Client: What surface does this binder cover? The target is a 2'-5' RNA ligase family protein, possibly a single domain of it, and the design is a 92-residue minibinder.

Target: MRNLIMVAFAEPVAEGQEFRRTDWPLHITLVRFDVGNDGDTARFAGLAEMPAKQALGTVLAVGGDDRFGRQGSVPVSLVEADPALQALHDSLVQAVEQVSGRVASPHHTRRNFRPHVSHHGDKRLNQGDAVVLGQIALVDMAPDGNHTIRRILELWELRK

Starting design: MLSKKELVEYGKNFFMNLLGDFEEYGYYKGVKDPKAFEKAQDKFIDFLQKNPEKAFKLLSKYIKTEKDFDKYYDEAVEKGNFSFVFKLLKEV

A model of the two together, with the target as the first chain:
Amino acid sequence: MRNLIMVAFAEPVAEGQEFRRTDWPLHITLVRFDVGNDGDTARFAGLAEMPAKQALGTVLAVGGDDRFGRQGSVPVSLVEADPALQALHDSLVQAVEQVSGRVASPHHTRRNFRPHVSHHGDKRLNQGDAVVLGQIALVDMAPDGNHTIRRILELWELRK
Amino acid sequence: MLSKKELVEYGKNFFMNLLGDFEEYGYYKGVKDPKAFEKAQDKFIDFLQKNPEKAFKLLSKYIKTEKDFDKYYDEAVEKGNFSFVFKLLKEV
């Protein structure tokens, strides 16, 4: 079973980049999910390519602050609703279903999608910032069985 | 009916997803020491990986089908009821 996440990075990253789960670049989570095997991972990546490419170049507005979790333990910047971002998310959820994958947080999908960027101390986005969807990635949440490390498996980038 | 391999893999995936939820959405009601809780989950994932026979015996006490994992996951992340999670973590 493979534990995967689709994200849009708000900081520069590279294909194959590894980082510790405590050291995420700023990002918007698009969908977190599981698939059965490596073949299903590859099939998902093939299905995600067109939705990702269609969303590249979208300009998003950063909204107000919020705190996620019941104790407000995760300070975030909300991302304002955007039809292209919503369409990307919905297409990726459909791609997960097409490969018989399982969405990890089903209560945060489709109509309940709440795009946000978690703060890391002073590293954050601010209300009124513009974020261009310039790098959309498929990330392995446990590369080689190591759940403390993250690895970028596929990276779709806005052409310069 | 879950096989031994499936039950252990779903158990691993349950805890990796729970850690992923904390990573993305923060800690929920009922978690008083997030660092200790995270460490206990890491230890339990290691236990599942290294001890599949013991892991199967333990998990089969509580899990008959995949839906049982979903129920306990929702109890934890949506309702803040970590009693199942803490019960498993105490076994190691």
């Amino acid at each position: 079973m493979r534990n995967l996440i689709m994200v849009a990075f708000a900081e520069p990253v590279a294909e194959g980049q590894e980082f510790r789960r405590t050291d995420w670049p700023l990002h918007i989570t698009l969908v977190r999910f599981d698939v059965g095997n490596d073949g299903d991972t590859a099939r998902f990546a093939g299905l995600a390519e067109m939705p990702a490419k269609q969303a590249l170049g979208t300009v998003l507005a950063v909204g107000g602050d919020d705190r996620f979790g019941r104790q407000g333990s995760v300070p975030v910047s909300l991302v304002e609703a955007d039809p292209a971002l919503q369409a990307l998310h919905d297409s990726l959820v459909q791609a997960v279903e097409q490969v018989s994958g399982r969405v990890a947080s089903p209560h945060h999908t489709r109509r309940n999608f709440r795009p946000h960027v978690s703060h890391h101390g002073d590293k954050r986005l601010n209300q009124g910032d513009a974020v261009v969807l310039g790098q959309i990635a498929l990330v392995d949440m446990a590369p080689d069985g190591n759940h403390t490390i993250r690895r970028i498996l596929e990276l779709w980038e806005l052409r310069k | 009916m879950l096989s031994k391999k499936e039950l252990v893999e779903y158990g691993k995936n349950f805890f990796m997803n729970l850690l992923g939820d904390f990573e993305e959405y923060g800690y929920y009601k009922g978690v008083k020491d997030p660092k200790a809780f995270e460490k206990a989950q890491d230890k339990f994932i290691d236990f599942l990986q290294k001890n599949p026979e013991k892991a199967f015996k333990l998990l089969s006490k509580y899990i008959k089908t995949e839906k049982d994992f979903d129920k306990y996951y929702d109890e934890a992340v949506e309702k803040g009821n970590f009693s199942f999670v803490f019960k498993l973590l105490k076994e190691v």

Consultant: It covers several strands and their neighboring loops. Binder helix 1 runs from target M1, N3 and D34, past R32 and T29, to an aromatic patch of F68, H108 and H116. Helix 2 meets target R21 and H147, while helix 4 reaches R102 and H107. All structures and binding effects discussed here are computed, not measured in a laboratory.

Client: Binder Q49, in helix 2, only grazes target G145. What does Q49D do?

Consultant: Predicted affinity is about the same. The aspartate finds no steady partner, and binder D42 stops packing against target H147. The glutamine seems to contribute little, and the starting design remains the running best.

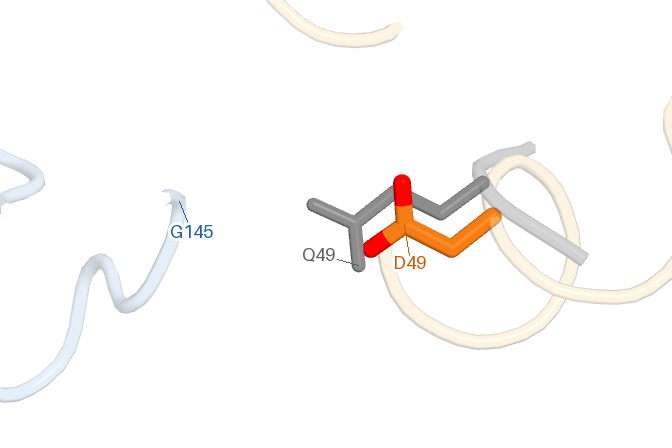
Q49D beside target G145, with the old side chain gray, the new one orange and target residues blue. Each close-up shows one of several predicted models, with close polar atoms joined by dashes; the discussion ignores those that don't recur across predictions.

Client: In helix 1, binder D21 forms a salt bridge with target R32 and a hydrogen bond with S105. What about D21R?

Consultant: This mutant is less likely to bind, by the model, and is dropped. It cannot be placed reliably on the target, so its contacts are unknown. Reversing the charge plausibly turns attraction to target R32 into repulsion.

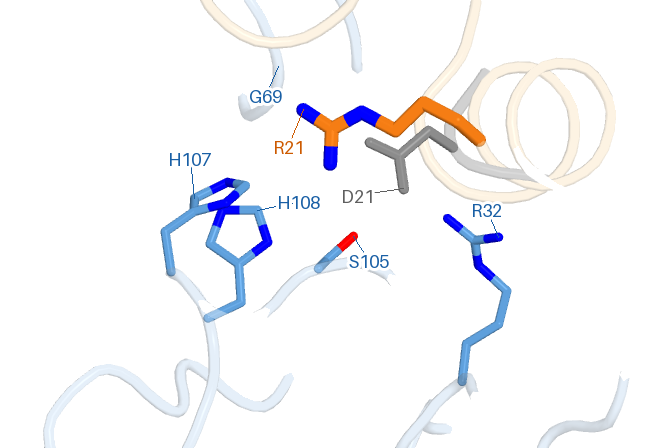
D21R with target R32, G69, S105, H107 and H108.

Client: Binder M16 rests against target N3 and H147, while binder E38 packs and forms a salt bridge with target R21. How do M16Y and E38D fare together?

Consultant: They leave predicted affinity essentially unchanged, and neither is kept. The tyrosine retains both partners and adds target A142, while the shorter aspartate loses hold of target R21. A gain may offset a loss, or both may matter little.

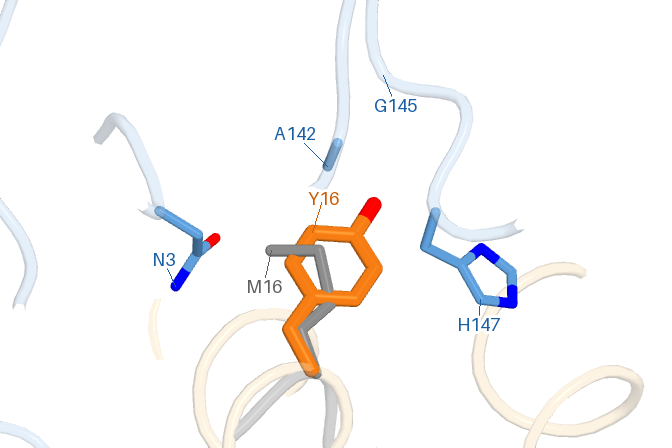
M16Y with target N3, A142, G145 and H147.

Client: And M16I, at that same site, with E78K? Binder E78, in helix 4, lies against target H107.

Consultant: Predicted affinity is higher, and this mutant becomes the running best. Isoleucine still packs against target N3 and H147, while lysine only brushes P106 and H107. Elsewhere, binder E24 gains a hydrogen bond to target H116 and binder E23 a salt bridge to target R21, though some other contacts go. Those rearrangements may help, but neither substitution can be credited alone.

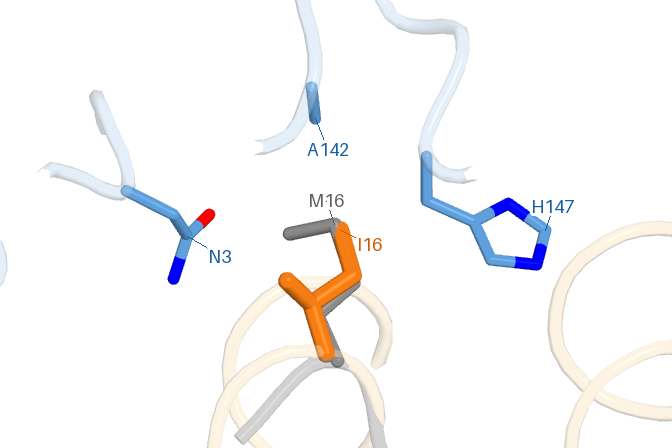
M16I with target N3, A142 and H147.

Client: Binder G20, within helix 1, scarcely reaches target R32. What happens with G20A?

Consultant: The model rates it more likely to bind, so alanine joins the running best. Its methyl group packs against target R32, and binder L19 now meets target R21, although binder N17 loses a backbone hydrogen bond to R32. Alanine probably fills a small gap, and it also favors a helix more than glycine does.

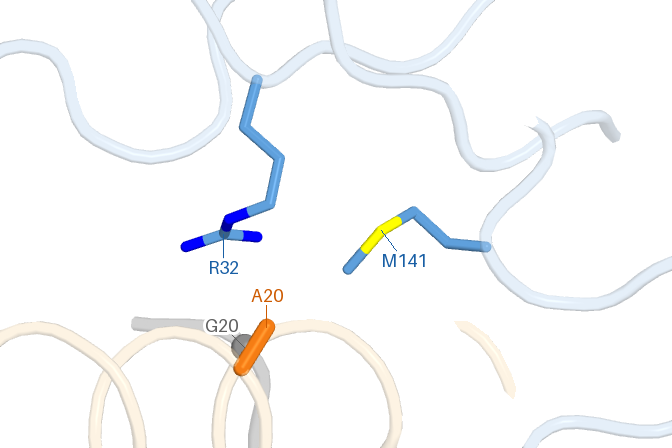
G20A with target R32 and M141.

Client: With binder A20 against target R32, and binder E23 packed and charge-paired with target R21, what do A20P and E23D do?

Consultant: Predicted affinity is far lower, and both are discarded. No dependable bound arrangement emerges. Proline lacks the backbone NH that a helix uses for hydrogen bonding, and aspartate shortens the acid's reach, so either could be responsible.

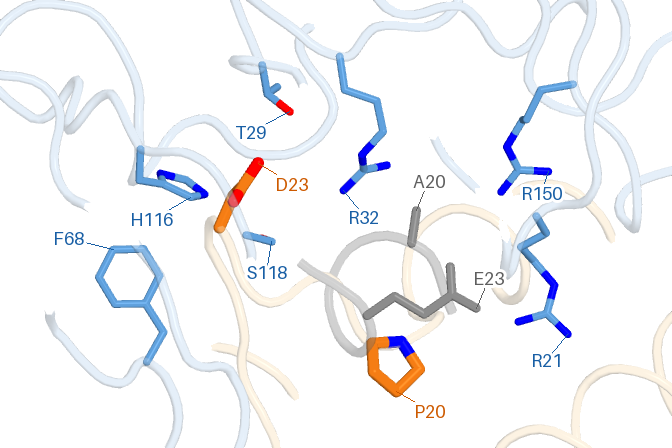
A20P and E23D laid onto the earlier design's pose, with target residues including R21, R32 and R150.

Client: Binder E9 touches target M1 and hydrogen-bonds to its backbone, and binder I16 sits on target N3 and H147. What of E9W with I16S?

Consultant: That pair is less likely to bind, by the model, so the running best stands. Tryptophan spreads over target M1, R2, N3 and H147, but serine keeps only H147. Hydrogen bonds from binder N13 to target N3 and binder N17 to target D34 disappear. The added bulk apparently cannot replace the lost packing and polar contacts.

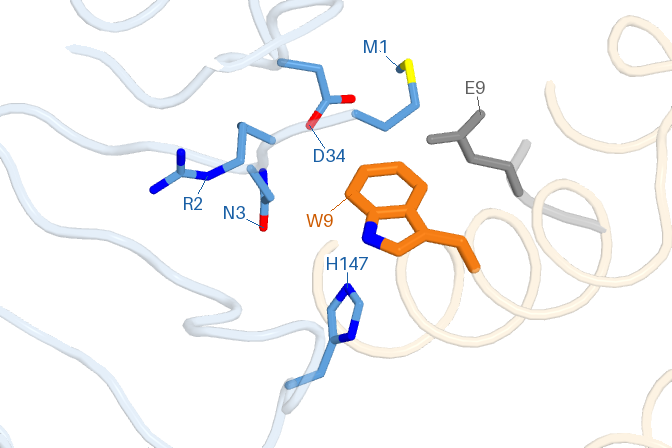
E9W with target M1, R2, N3, D34 and H147.

Client: Binder N13 touches target M1 and hydrogen-bonds to N3 and D34. Binder D42 has a salt bridge to target R21 and a hydrogen bond to H147. How about N13L with D42R?

Consultant: Predicted affinity is much lower, and neither is retained. Leucine touches the same neighbors but cannot make those hydrogen bonds, while the new arginine puts positive charge beside target R21. Both look unfavorable, though their shares cannot be separated.

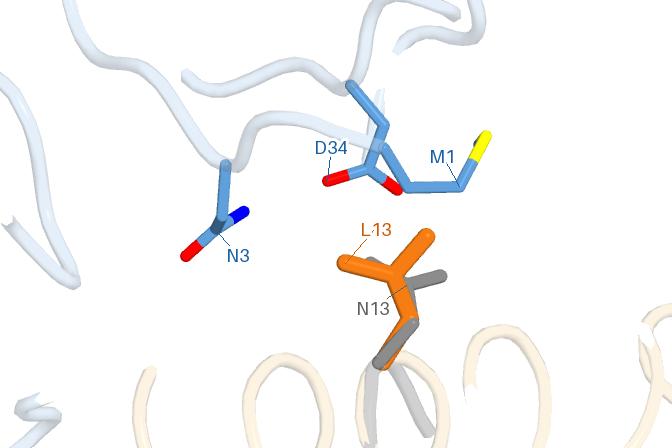
N13L with target M1, N3 and D34.

Client: Binder Y25 nestles among target F68, H108 and H116, and its backbone hydrogen-bonds to that of G69. What follows from Y25G?

Consultant: By the model, this mutant is far less likely to bind, so tyrosine stays. The backbone bond survives, but the ring's packing is gone, the binder shifts, and its E24 loses hydrogen bonds to target T29 and H116. The ring probably anchors this end of helix 1 and positions its neighbor.

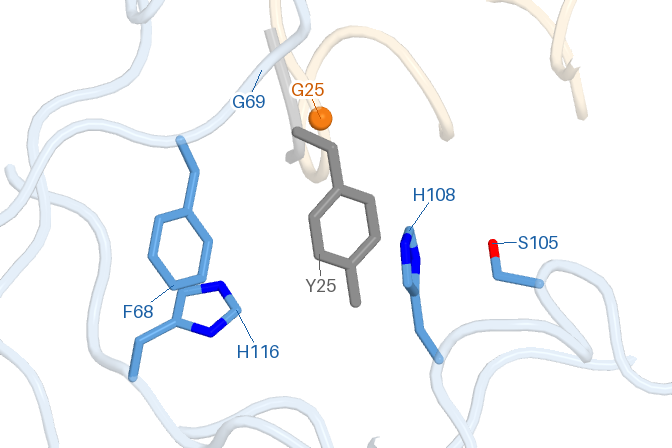
Y25G with target F68, G69, S105, H108 and H116.

Client: Binder F22 makes only glancing contact with target V74, and binder A55, in helix 3, has no steady target partner. What about F22H with A55G?

Consultant: Together they give higher predicted affinity and enter the running best. Histidine still only skims target V74, and glycine finds no partner. Binder E23 gains a salt bridge to target R150, while binder L19 and E23 stop packing against target R21. The effect may be indirect, since contacts at the substituted positions do not explain it.

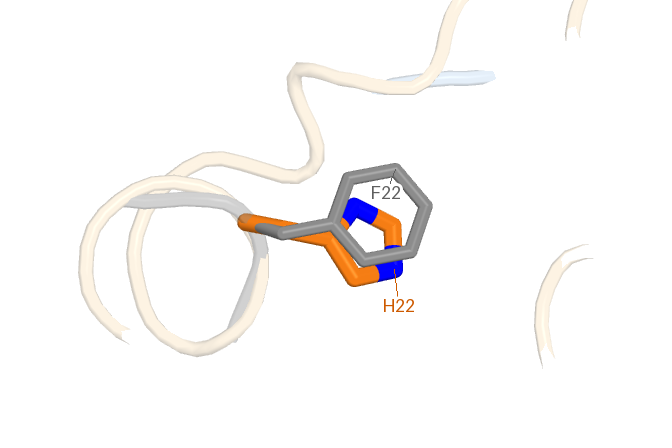
F22H, with no target residue close enough to be drawn.

Client: Suppose I16M restores methionine where isoleucine meets target N3 and H147, along with F56Y at a helix 3 position lacking steady target contact?

Consultant: Binding is about as likely as before, by the model, and the running best is unchanged. Methionine packs against target H147, tyrosine stays off the interface, and binder N17 gains a hydrogen bond to target N3. This suggests that position 16 does not strictly need isoleucine.

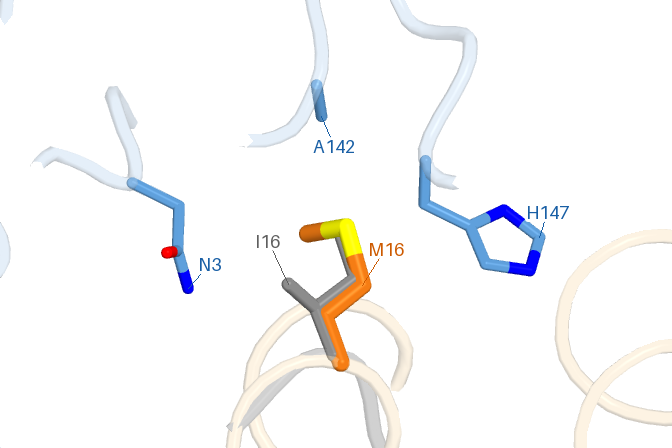
I16M with target N3, A142 and H147.

Client: Binder E24 packs against and hydrogen-bonds to target T29 and H116, while binder N13 still bonds to target N3 and D34. How do N13D and E24D do?

Consultant: Predicted affinity is far lower, and the pair is set aside. Binder D13 keeps the bond to target N3 but brings negative charge near target D34. Binder D24, one methylene shorter, makes only faint contacts. Repulsion and lost reach are both plausible causes.

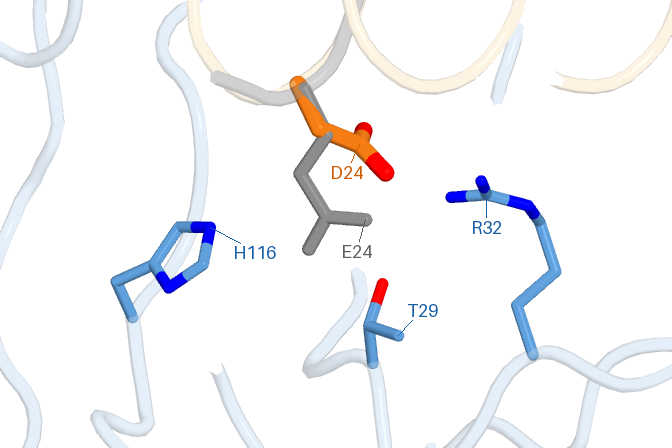
E24D with target T29, R32 and H116.

Client: What about D42E alone, where the binder's aspartate links target R21 and H147?

Consultant: The model finds it less likely to bind, so aspartate stays. Glutamate preserves the salt bridge to target R21 but loses the hydrogen bond to H147, and binder E23 loses its bridge to target R150. Length seems to matter here as well as charge.

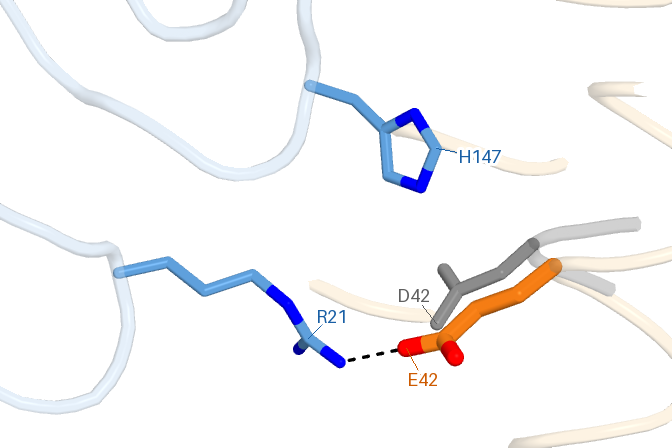
D42E with target R21 and H147.

Client: Binder E24 holds target T29 and H116, and binder D42 holds target R21 and H147. What if E24Y and D42N are combined?

Consultant: The mutant has much lower predicted affinity and is not carried forward. Its placement is too uncertain to read contacts from. Both substitutions remove negative charge facing an arginine-rich surface, and tyrosine may also be too bulky for the glutamate's site.

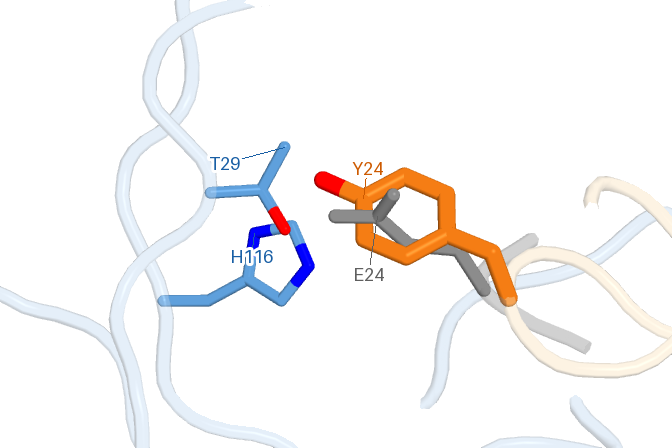
E24Y with target T29 and H116.

Client: Binder D21 pairs with target R32 and S105. Binder Y27, in a loop, hydrogen-bonds to target H107 and H108 and leans on the latter. What do D21E and Y27R change?

Consultant: Predicted affinity hardly moves, and neither is adopted. Glutamate keeps both the salt bridge and the hydrogen bond, while arginine bonds only to target H108. Position 21, unlike 42, appears to accept either acid.

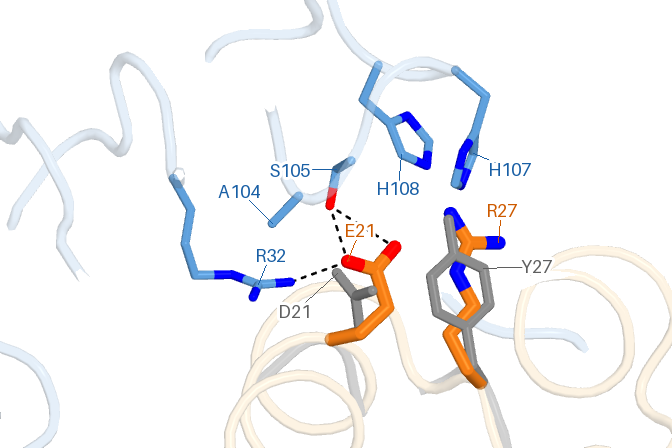
D21E and Y27R with target R32, A104, S105, H107 and H108.

Client: Binder Y73, in helix 4, lightly brushes target R32. What does Y73F do?

Consultant: It is about equally likely to bind, by the model, and is not kept. Phenylalanine just grazes target A104. Hydrogen bonds from binder Y27 to target H107 and binder Q49 to target G145 are lost, suggesting that they, like the removed hydroxyl, add little.

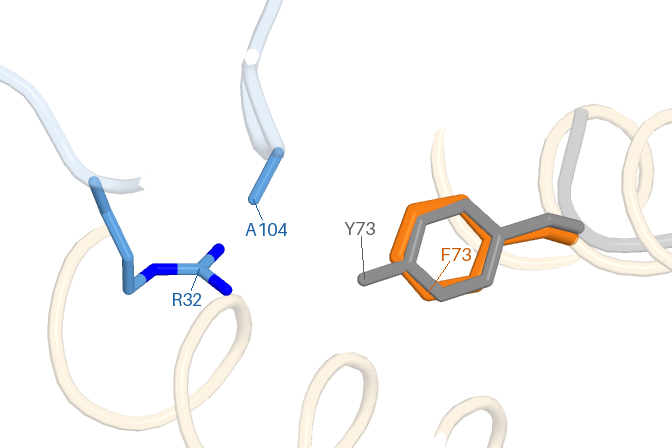
Y73F with target R32 and A104.

Client: Which design comes out best overall?

Consultant: The one carrying M16I, G20A, F22H, A55G and E78K. Its predicted affinity is far higher than the starting design's, and its interface is modelled with confidence.

Final design: MLSKKELVEYGKNFFINLLADHEEYGYYKGVKDPKAFEKAQDKFIDFLQKNPEKGFKLLSKYIKTEKDFDKYYDEAVKKGNFSFVFKLLKEV

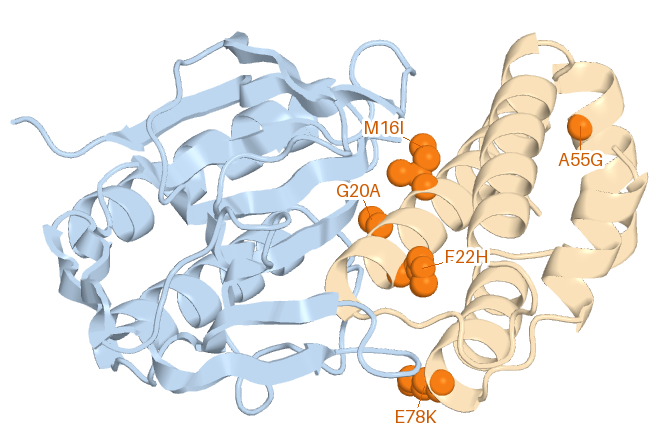
The final complex, with the target pale blue, the binder pale orange and side chains that differ from the start as orange spheres.

Client: So what does this target want from a binder?

Consultant: The predictions favor an interface carried by helix 1. That means an aromatic ring at binder position 25 against target F68, H108 and H116, an acid at 21 for target R32, and a small, helix-friendly alanine at 20. On helix 2, they prefer aspartate at 42, which serves both target R21 and H147.

Paired substitutions give less certain support for glutamate at binder position 24, reaching target T29 and H116, asparagine at 13, bonding to target N3 and D34, and a sizeable hydrophobic side chain at 16. Binder positions 27, 49 and 73 appear more forgiving.

The predictions argue against positive charge facing target R21 or R32, negative charge beside target D34, proline within helix 1, and stripping the ring from binder position 25. They also caution against swapping one acid for the other at binder positions 24 and 42, where side-chain length appears to decide which hydrogen bonds can form.